# A minibinder against a DUF3830 family protein

The target, a DUF3830 family protein from Clostridia: MNKIKIMFERGGELTVDLNDRAPETVKRVLEILPLTSTVMHTRWCGREVSMGISTRKFPPLENHTNIVSKFDVTYWRNWEDPRAMPESPAAEAIALYYGPELLRYHDGLIRVNVIGRVRWEQEELLEEIGERIWKRGVEEVRVERI

The starting binder, 85 residues long: GKITVTTEDATVVLDVDDADSESEKDAIKEALGGKDVYILWQRPVPPEDNDNIINQAIMIDDDGDKYYVTVKLDGDDKVITVEKQ

Every structure and binding effect here was predicted by computer, and none was measured in a laboratory.

The site on the target centred on a loop carrying R43, W44 and R47, and on a helix carrying W134. To one side lay the target's T38, M40, V138 and E140, and to another its loop from R104 to H106. The binder met this surface with its first helix, several strands and their adjoining loops. Each step made one substitution in the working design, the best sequence up to that point, and was compared with it.

## The first helix and the loop after strand 3

Bearing the K25F substitution in its first helix, the binder was predicted to bind less strongly. The lysine had rested against the target's W44, close to the like charge of R104. Phenylalanine kept the tryptophan contact and removed that charge, which might sound attractive. But the binder's P44 lost touch with the target's T38 and V138, and its K78 with the target's K135, so a small shift in seating may have outweighed any local gain.

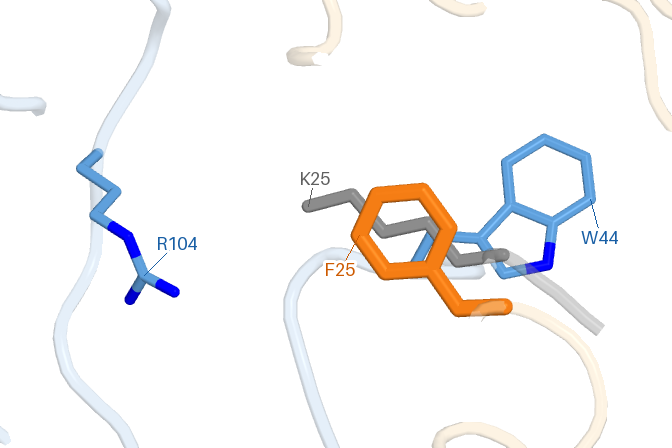
K25F beside the target's W44 and R104, with the old side chain in gray, the new one in orange and target residues in blue. The close-ups each come from a single predicted structure, whose polar contacts are dashed; the description keeps to bonds found in a majority of the models.

Judged against the working design, the P46K variant had a firmer predicted hold. Proline, in the loop after strand 3, had only grazed the target's V138, whereas lysine reached E140 and formed a salt bridge. The binder's D20 also paired with the target's R47. Either charge pair could have helped, as could freeing the backbone from the proline ring. P46K was carried forward.

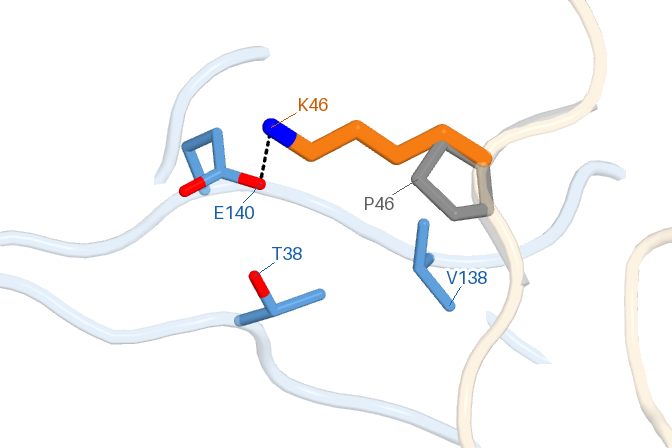
P46K with the target's T38, V138 and E140.

With E24Q, back in the first helix, the computed affinity fell. The glutamate had formed a salt bridge with the target's R43, and had both hydrogen-bonded to and packed against W44 and W134. Glutamine kept only the packing on W134. Since the two side chains are nearly the same size, the result pointed to the charged carboxylate as the useful feature.

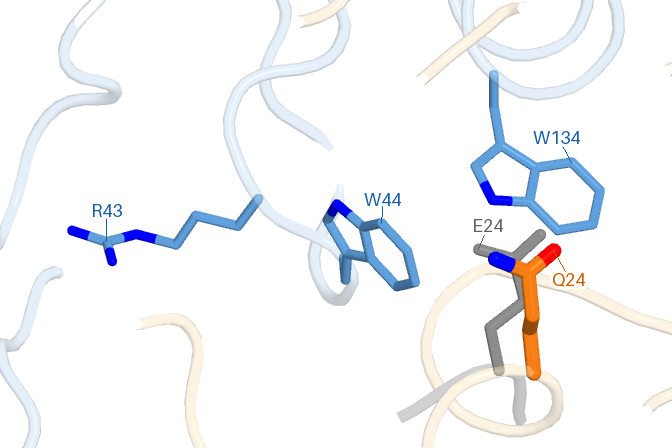
E24Q with the target's R43, W44 and W134.

The V45I variant was expected to bind about as well as the working design. Valine in this binder loop had scarcely reached the target's V138, and isoleucine did no more. The extra carbon apparently had little to pack against, and valine stayed.

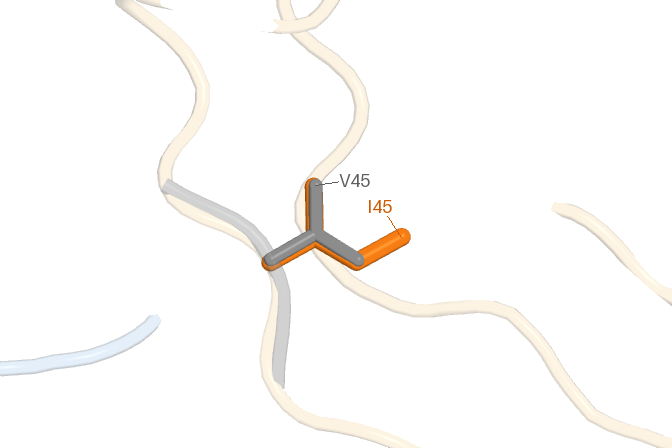
V45I, with no target residue close enough to be drawn.

## Around the target's R43 and E140

The Q42I variant, set against the working design, was a roughly equivalent binder in the prediction. Glutamine, on strand 3, had lain against the target's M40, T42 and R43 and hydrogen-bonded to the R43 backbone. Isoleucine kept the packing without the bond, while the binder's N55 gained a hydrogen bond to that arginine. Packing may have been enough here, or the changes may have cancelled. Glutamine was retained.

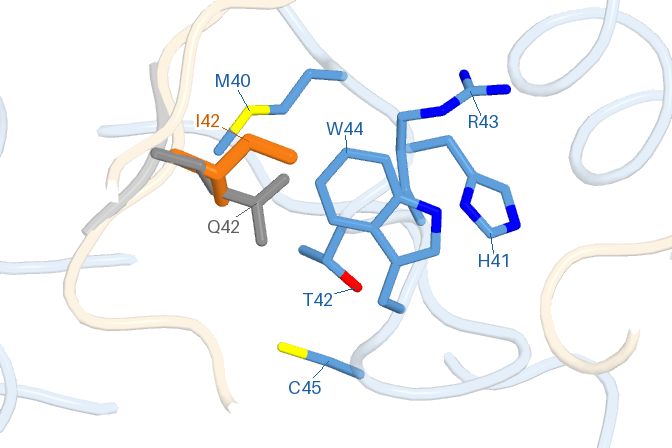
Q42I with the target's stretch from M40 to C45.

E24L probably left the binder binding far less tightly, and the modelling found no reliable pose for it. There were therefore no new contacts to read. Leucine can neither pair with the target's R43 nor accept hydrogen bonds from its tryptophans, and hydrophobic bulk seemed a poor replacement for those interactions.

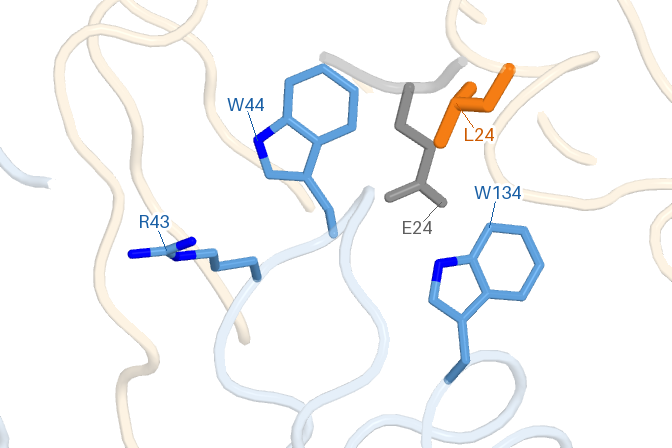
E24L with the target's R43, W44 and W134.

Bearing K46E, the binder was predicted to bind less strongly. The salt bridge to the target's E140 disappeared, and the new glutamate made no lasting contact with the target. Repulsion between the two acids was a tempting explanation, though one variant could not establish it.

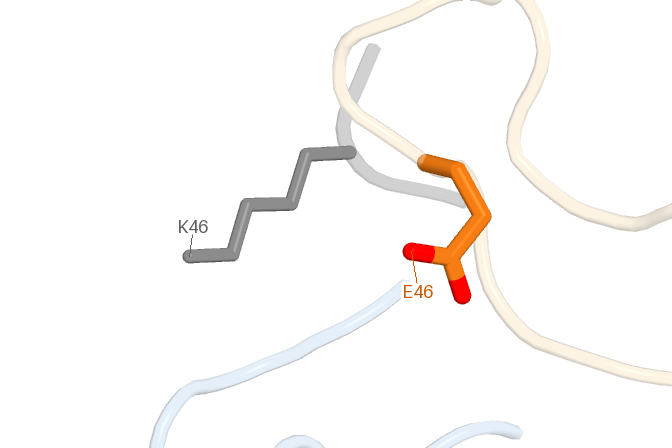
K46E, with the old binder laid onto the new pose and no target residue close enough to be drawn.

Judged against the working design, the V71R variant had a looser modelled hold. Valine, on strand 5, had fitted against the target's R43 and W44. Arginine kept W44 and reached W134, even bonding to its backbone, but it gave up R43, and the binder's I3 and A19 lost their own contacts with W134. A long, positive side chain probably sat badly in this tight space beside a target arginine.

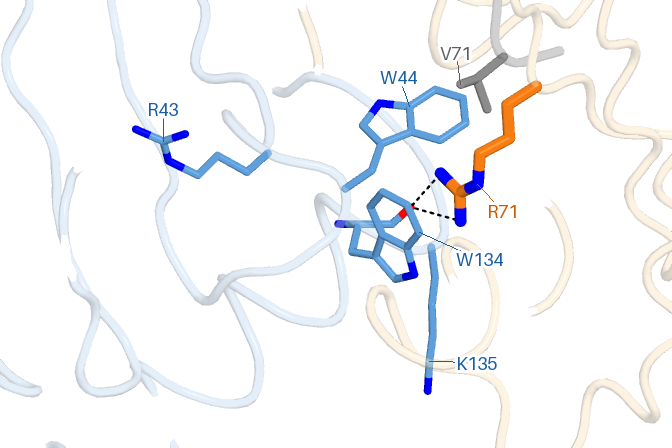
V71R with the target's R43, W44, W134 and K135.

With K46D, the predicted affinity stayed about where it was. Aspartate lost the salt bridge to the target's E140 and merely brushed V138. That complicated the story at position 46: the bridge was evidently dispensable, and a negative charge was not always costly. Perhaps the shorter acid stayed farther from E140 than glutamate could, but the contacts did not settle it. Lysine remained.

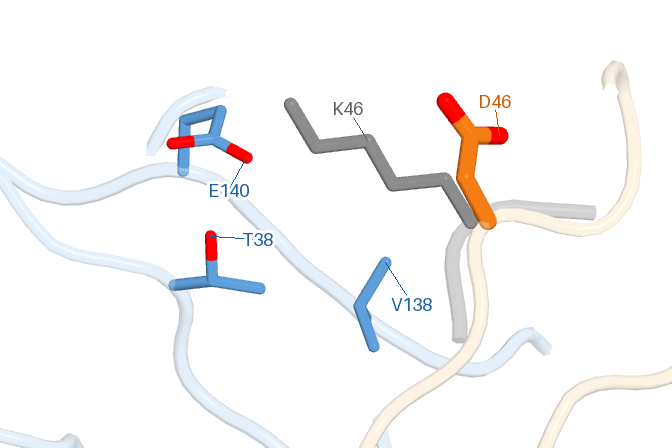
K46D with the target's T38, V138 and E140.

## The strand contacts at the rim

The L73M variant was expected to bind about as tightly as the working design. Leucine, on strand 5, had leaned on the target's R136, while methionine made only a glancing contact with K135. The salt bridge between the binder's D20 and the target's R47 also went, suggesting that neither lost contact bore much load. The substitution was not kept.

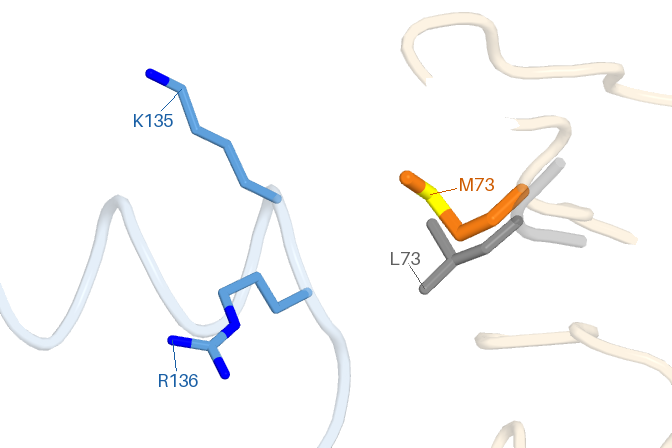
L73M with the target's K135 and R136.

The Y38T variant, set against the working design, was computed to be much the same as a binder. Tyrosine, on strand 3, had packed against the target's H106, and the much smaller threonine still did. An aromatic ring seemed unnecessary there, but with nothing gained, tyrosine stayed.

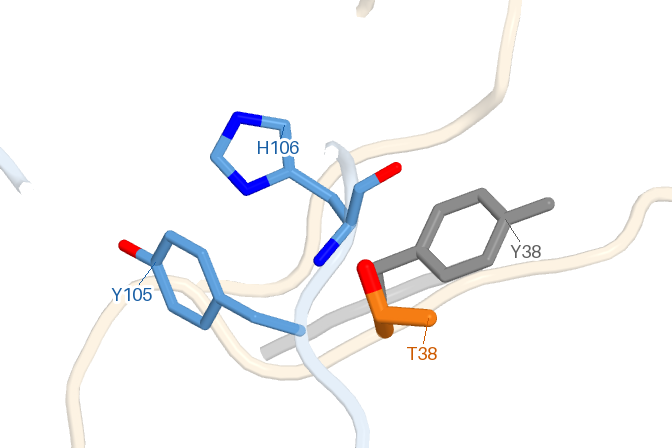
Y38T with the target's Y105 and H106.

## The first helix and the loop leading into it

E24W probably left the binder binding far less tightly, with no pose that could be trusted. An indole next to the target's W44 and W134 might promise aromatic packing, but it is bulky and offers R43 no negative charge. Glutamine, leucine and tryptophan had now all fared worse than glutamate, and all lacked its carboxylate.

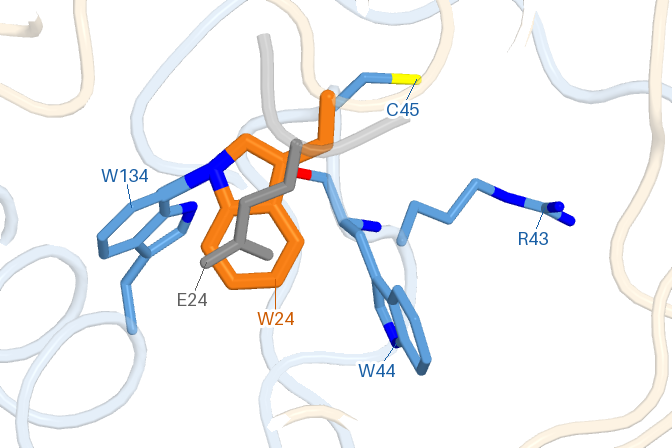
E24W with the target's R43, W44, C45 and W134.

Bearing the D20N substitution, just ahead of the first helix, the binder was predicted to bind more strongly. Aspartate had formed a salt bridge with the target's R47, whereas asparagine only skimmed R47 and W134. The binder's E22 took over the arginine, and its S21 gained a hydrogen bond to the backbone of the target's G46. The binder's E24 lost its hydrogen bond to W134, apparently an affordable loss. E22 may simply have been the better-placed partner for R47. D20N joined the working design.

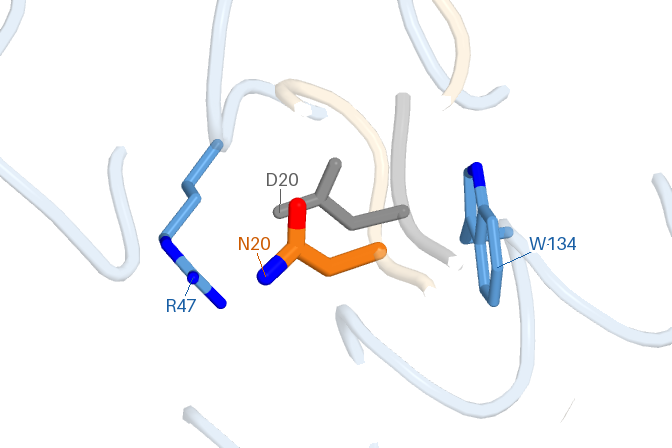
D20N with the target's R47 and W134.

Judged against that working design, the S21P variant had a firmer predicted hold. Serine's hydrogen bond to the backbone of the target's G46 gave way to a proline ring nestled against H41, R47 and W134. Proline is often comfortable at the start of a helix, so it plausibly added packing while steadying the binder's backbone. S21P was carried forward too.

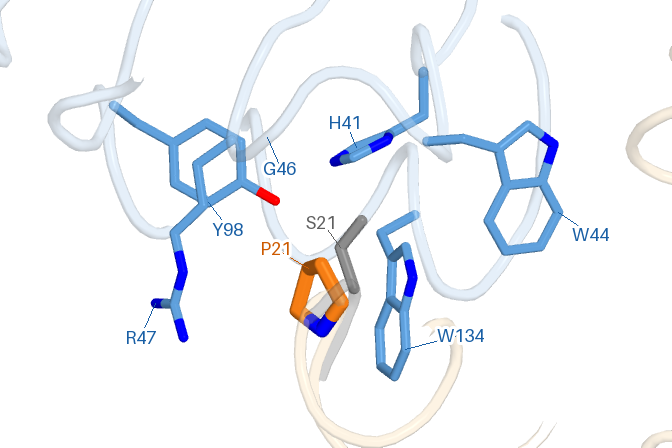
S21P with the target's H41, W44, G46, R47, Y98 and W134.

With A19R, in the loop before the helix, the computed affinity fell steeply. Alanine had lightly touched the target's W134, and arginine lay against E131 instead. The binder's D18 gained a salt bridge with the target's K135, but its P21 lost H41, its E22 lost R47, and its K25 lost a hydrogen bond to the W44 backbone. The large side chain seemed to have pulled the helix out of position.

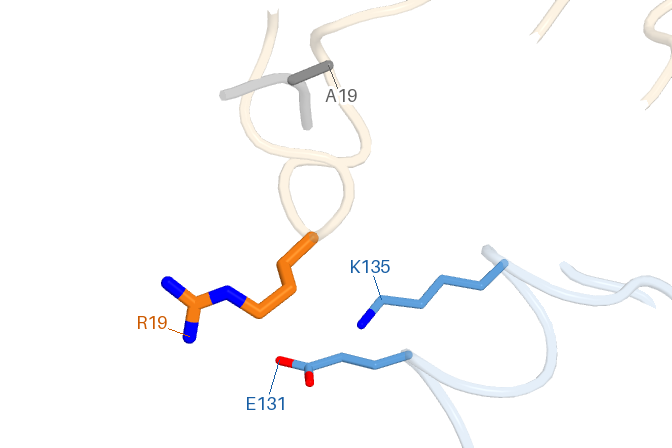
A19R with the target's E131 and K135, the old binder laid onto the new pose.

## Opposite the target's E140 and R47

The K46P variant, which restored the starting residue, was expected to bind far less tightly than the working design. The bridge to the target's E140 gave way to a faint contact with V138. The binder's P21 also lost the target's R47, its Y38 lost R104, and its Q42 switched its hydrogen bond from the H41 backbone to that of R43. Since aspartate had earlier matched lysine without any bridge, proline's constraint on the loop was a likelier culprit than the missing charge alone.

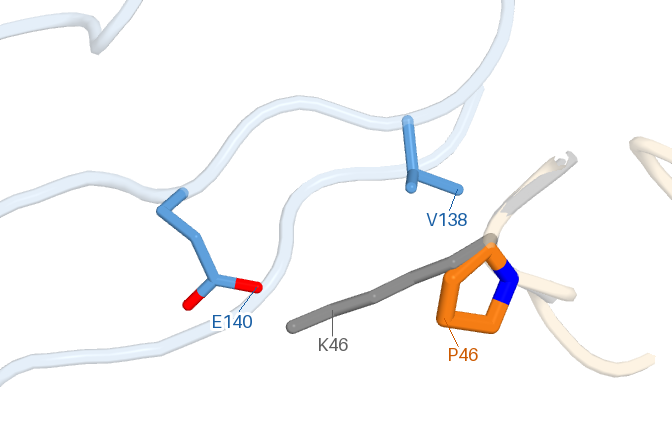
K46P with the target's V138 and E140.

The E22K variant, set against the working design, was a weaker binder in the prediction. Glutamate in the first helix had paired with the target's R47. Lysine found no stable partner, and the neighbouring P21 lost its contact with that arginine as well. Reversing the charge probably turned attraction into repulsion, and glutamate stayed.

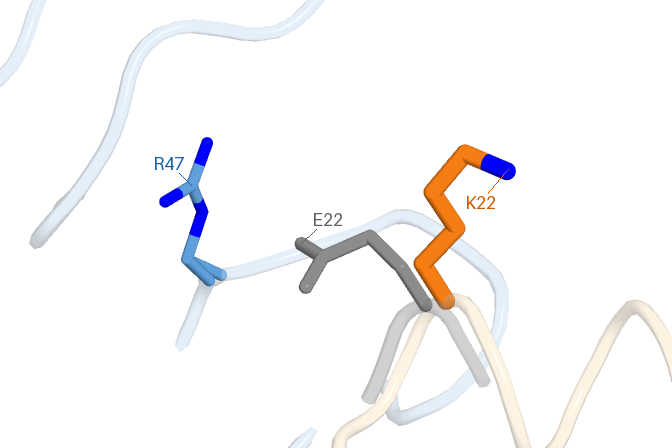
E22K with the target's R47.

## The whole interface

The best design overall carried D20N/S21P/P46K. It was predicted to bind far better than the starting binder, with a confidently modelled interface.

Its sequence: GKITVTTEDATVVLDVDDANPESEKDAIKEALGGKDVYILWQRPVKPEDNDNIINQAIMIDDDGDKYYVTVKLDGDDKVITVEKQ

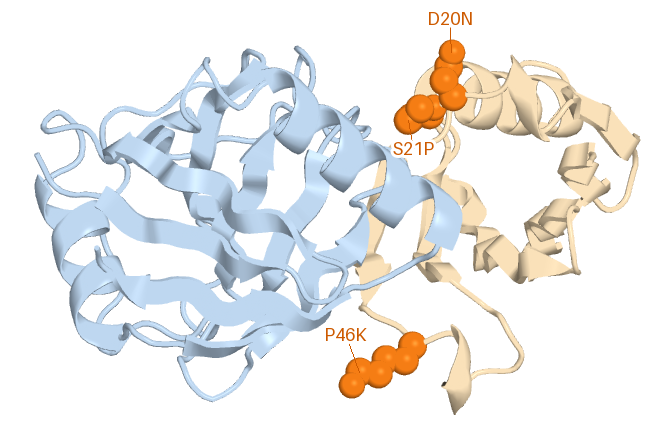
The final complex, with the target in pale blue, the binder in pale orange and the side chains that differ from the start as orange spheres.

So what did this target want? Above all, the predictions favored glutamate at binder position 24, paired with the target's R43 and packed against W44 and W134. They favored a second glutamate at 22 for the target's R47, proline at 21 against H41, R47 and W134, and neutral asparagine over aspartate at 20. Around the target's W44, the binder's lysine at 25 and compact valine at 71 were preferred to the replacements tried. Its I28 and M59 also packed there but were never varied.

At binder position 46, lysine facing the target's E140 did well, though aspartate did about equally. Positions 38, 42, 45 and 73 each tolerated the one alternative tested.

The predictions argued against removing the carboxylate at 24, putting proline or glutamate at 46, reversing the charge at 22, and placing phenylalanine at 25 or arginine at 19 or 71. Those two arginines taught a wider lesson: each made new contacts, but apparently at the expense of the helix's fit against the target.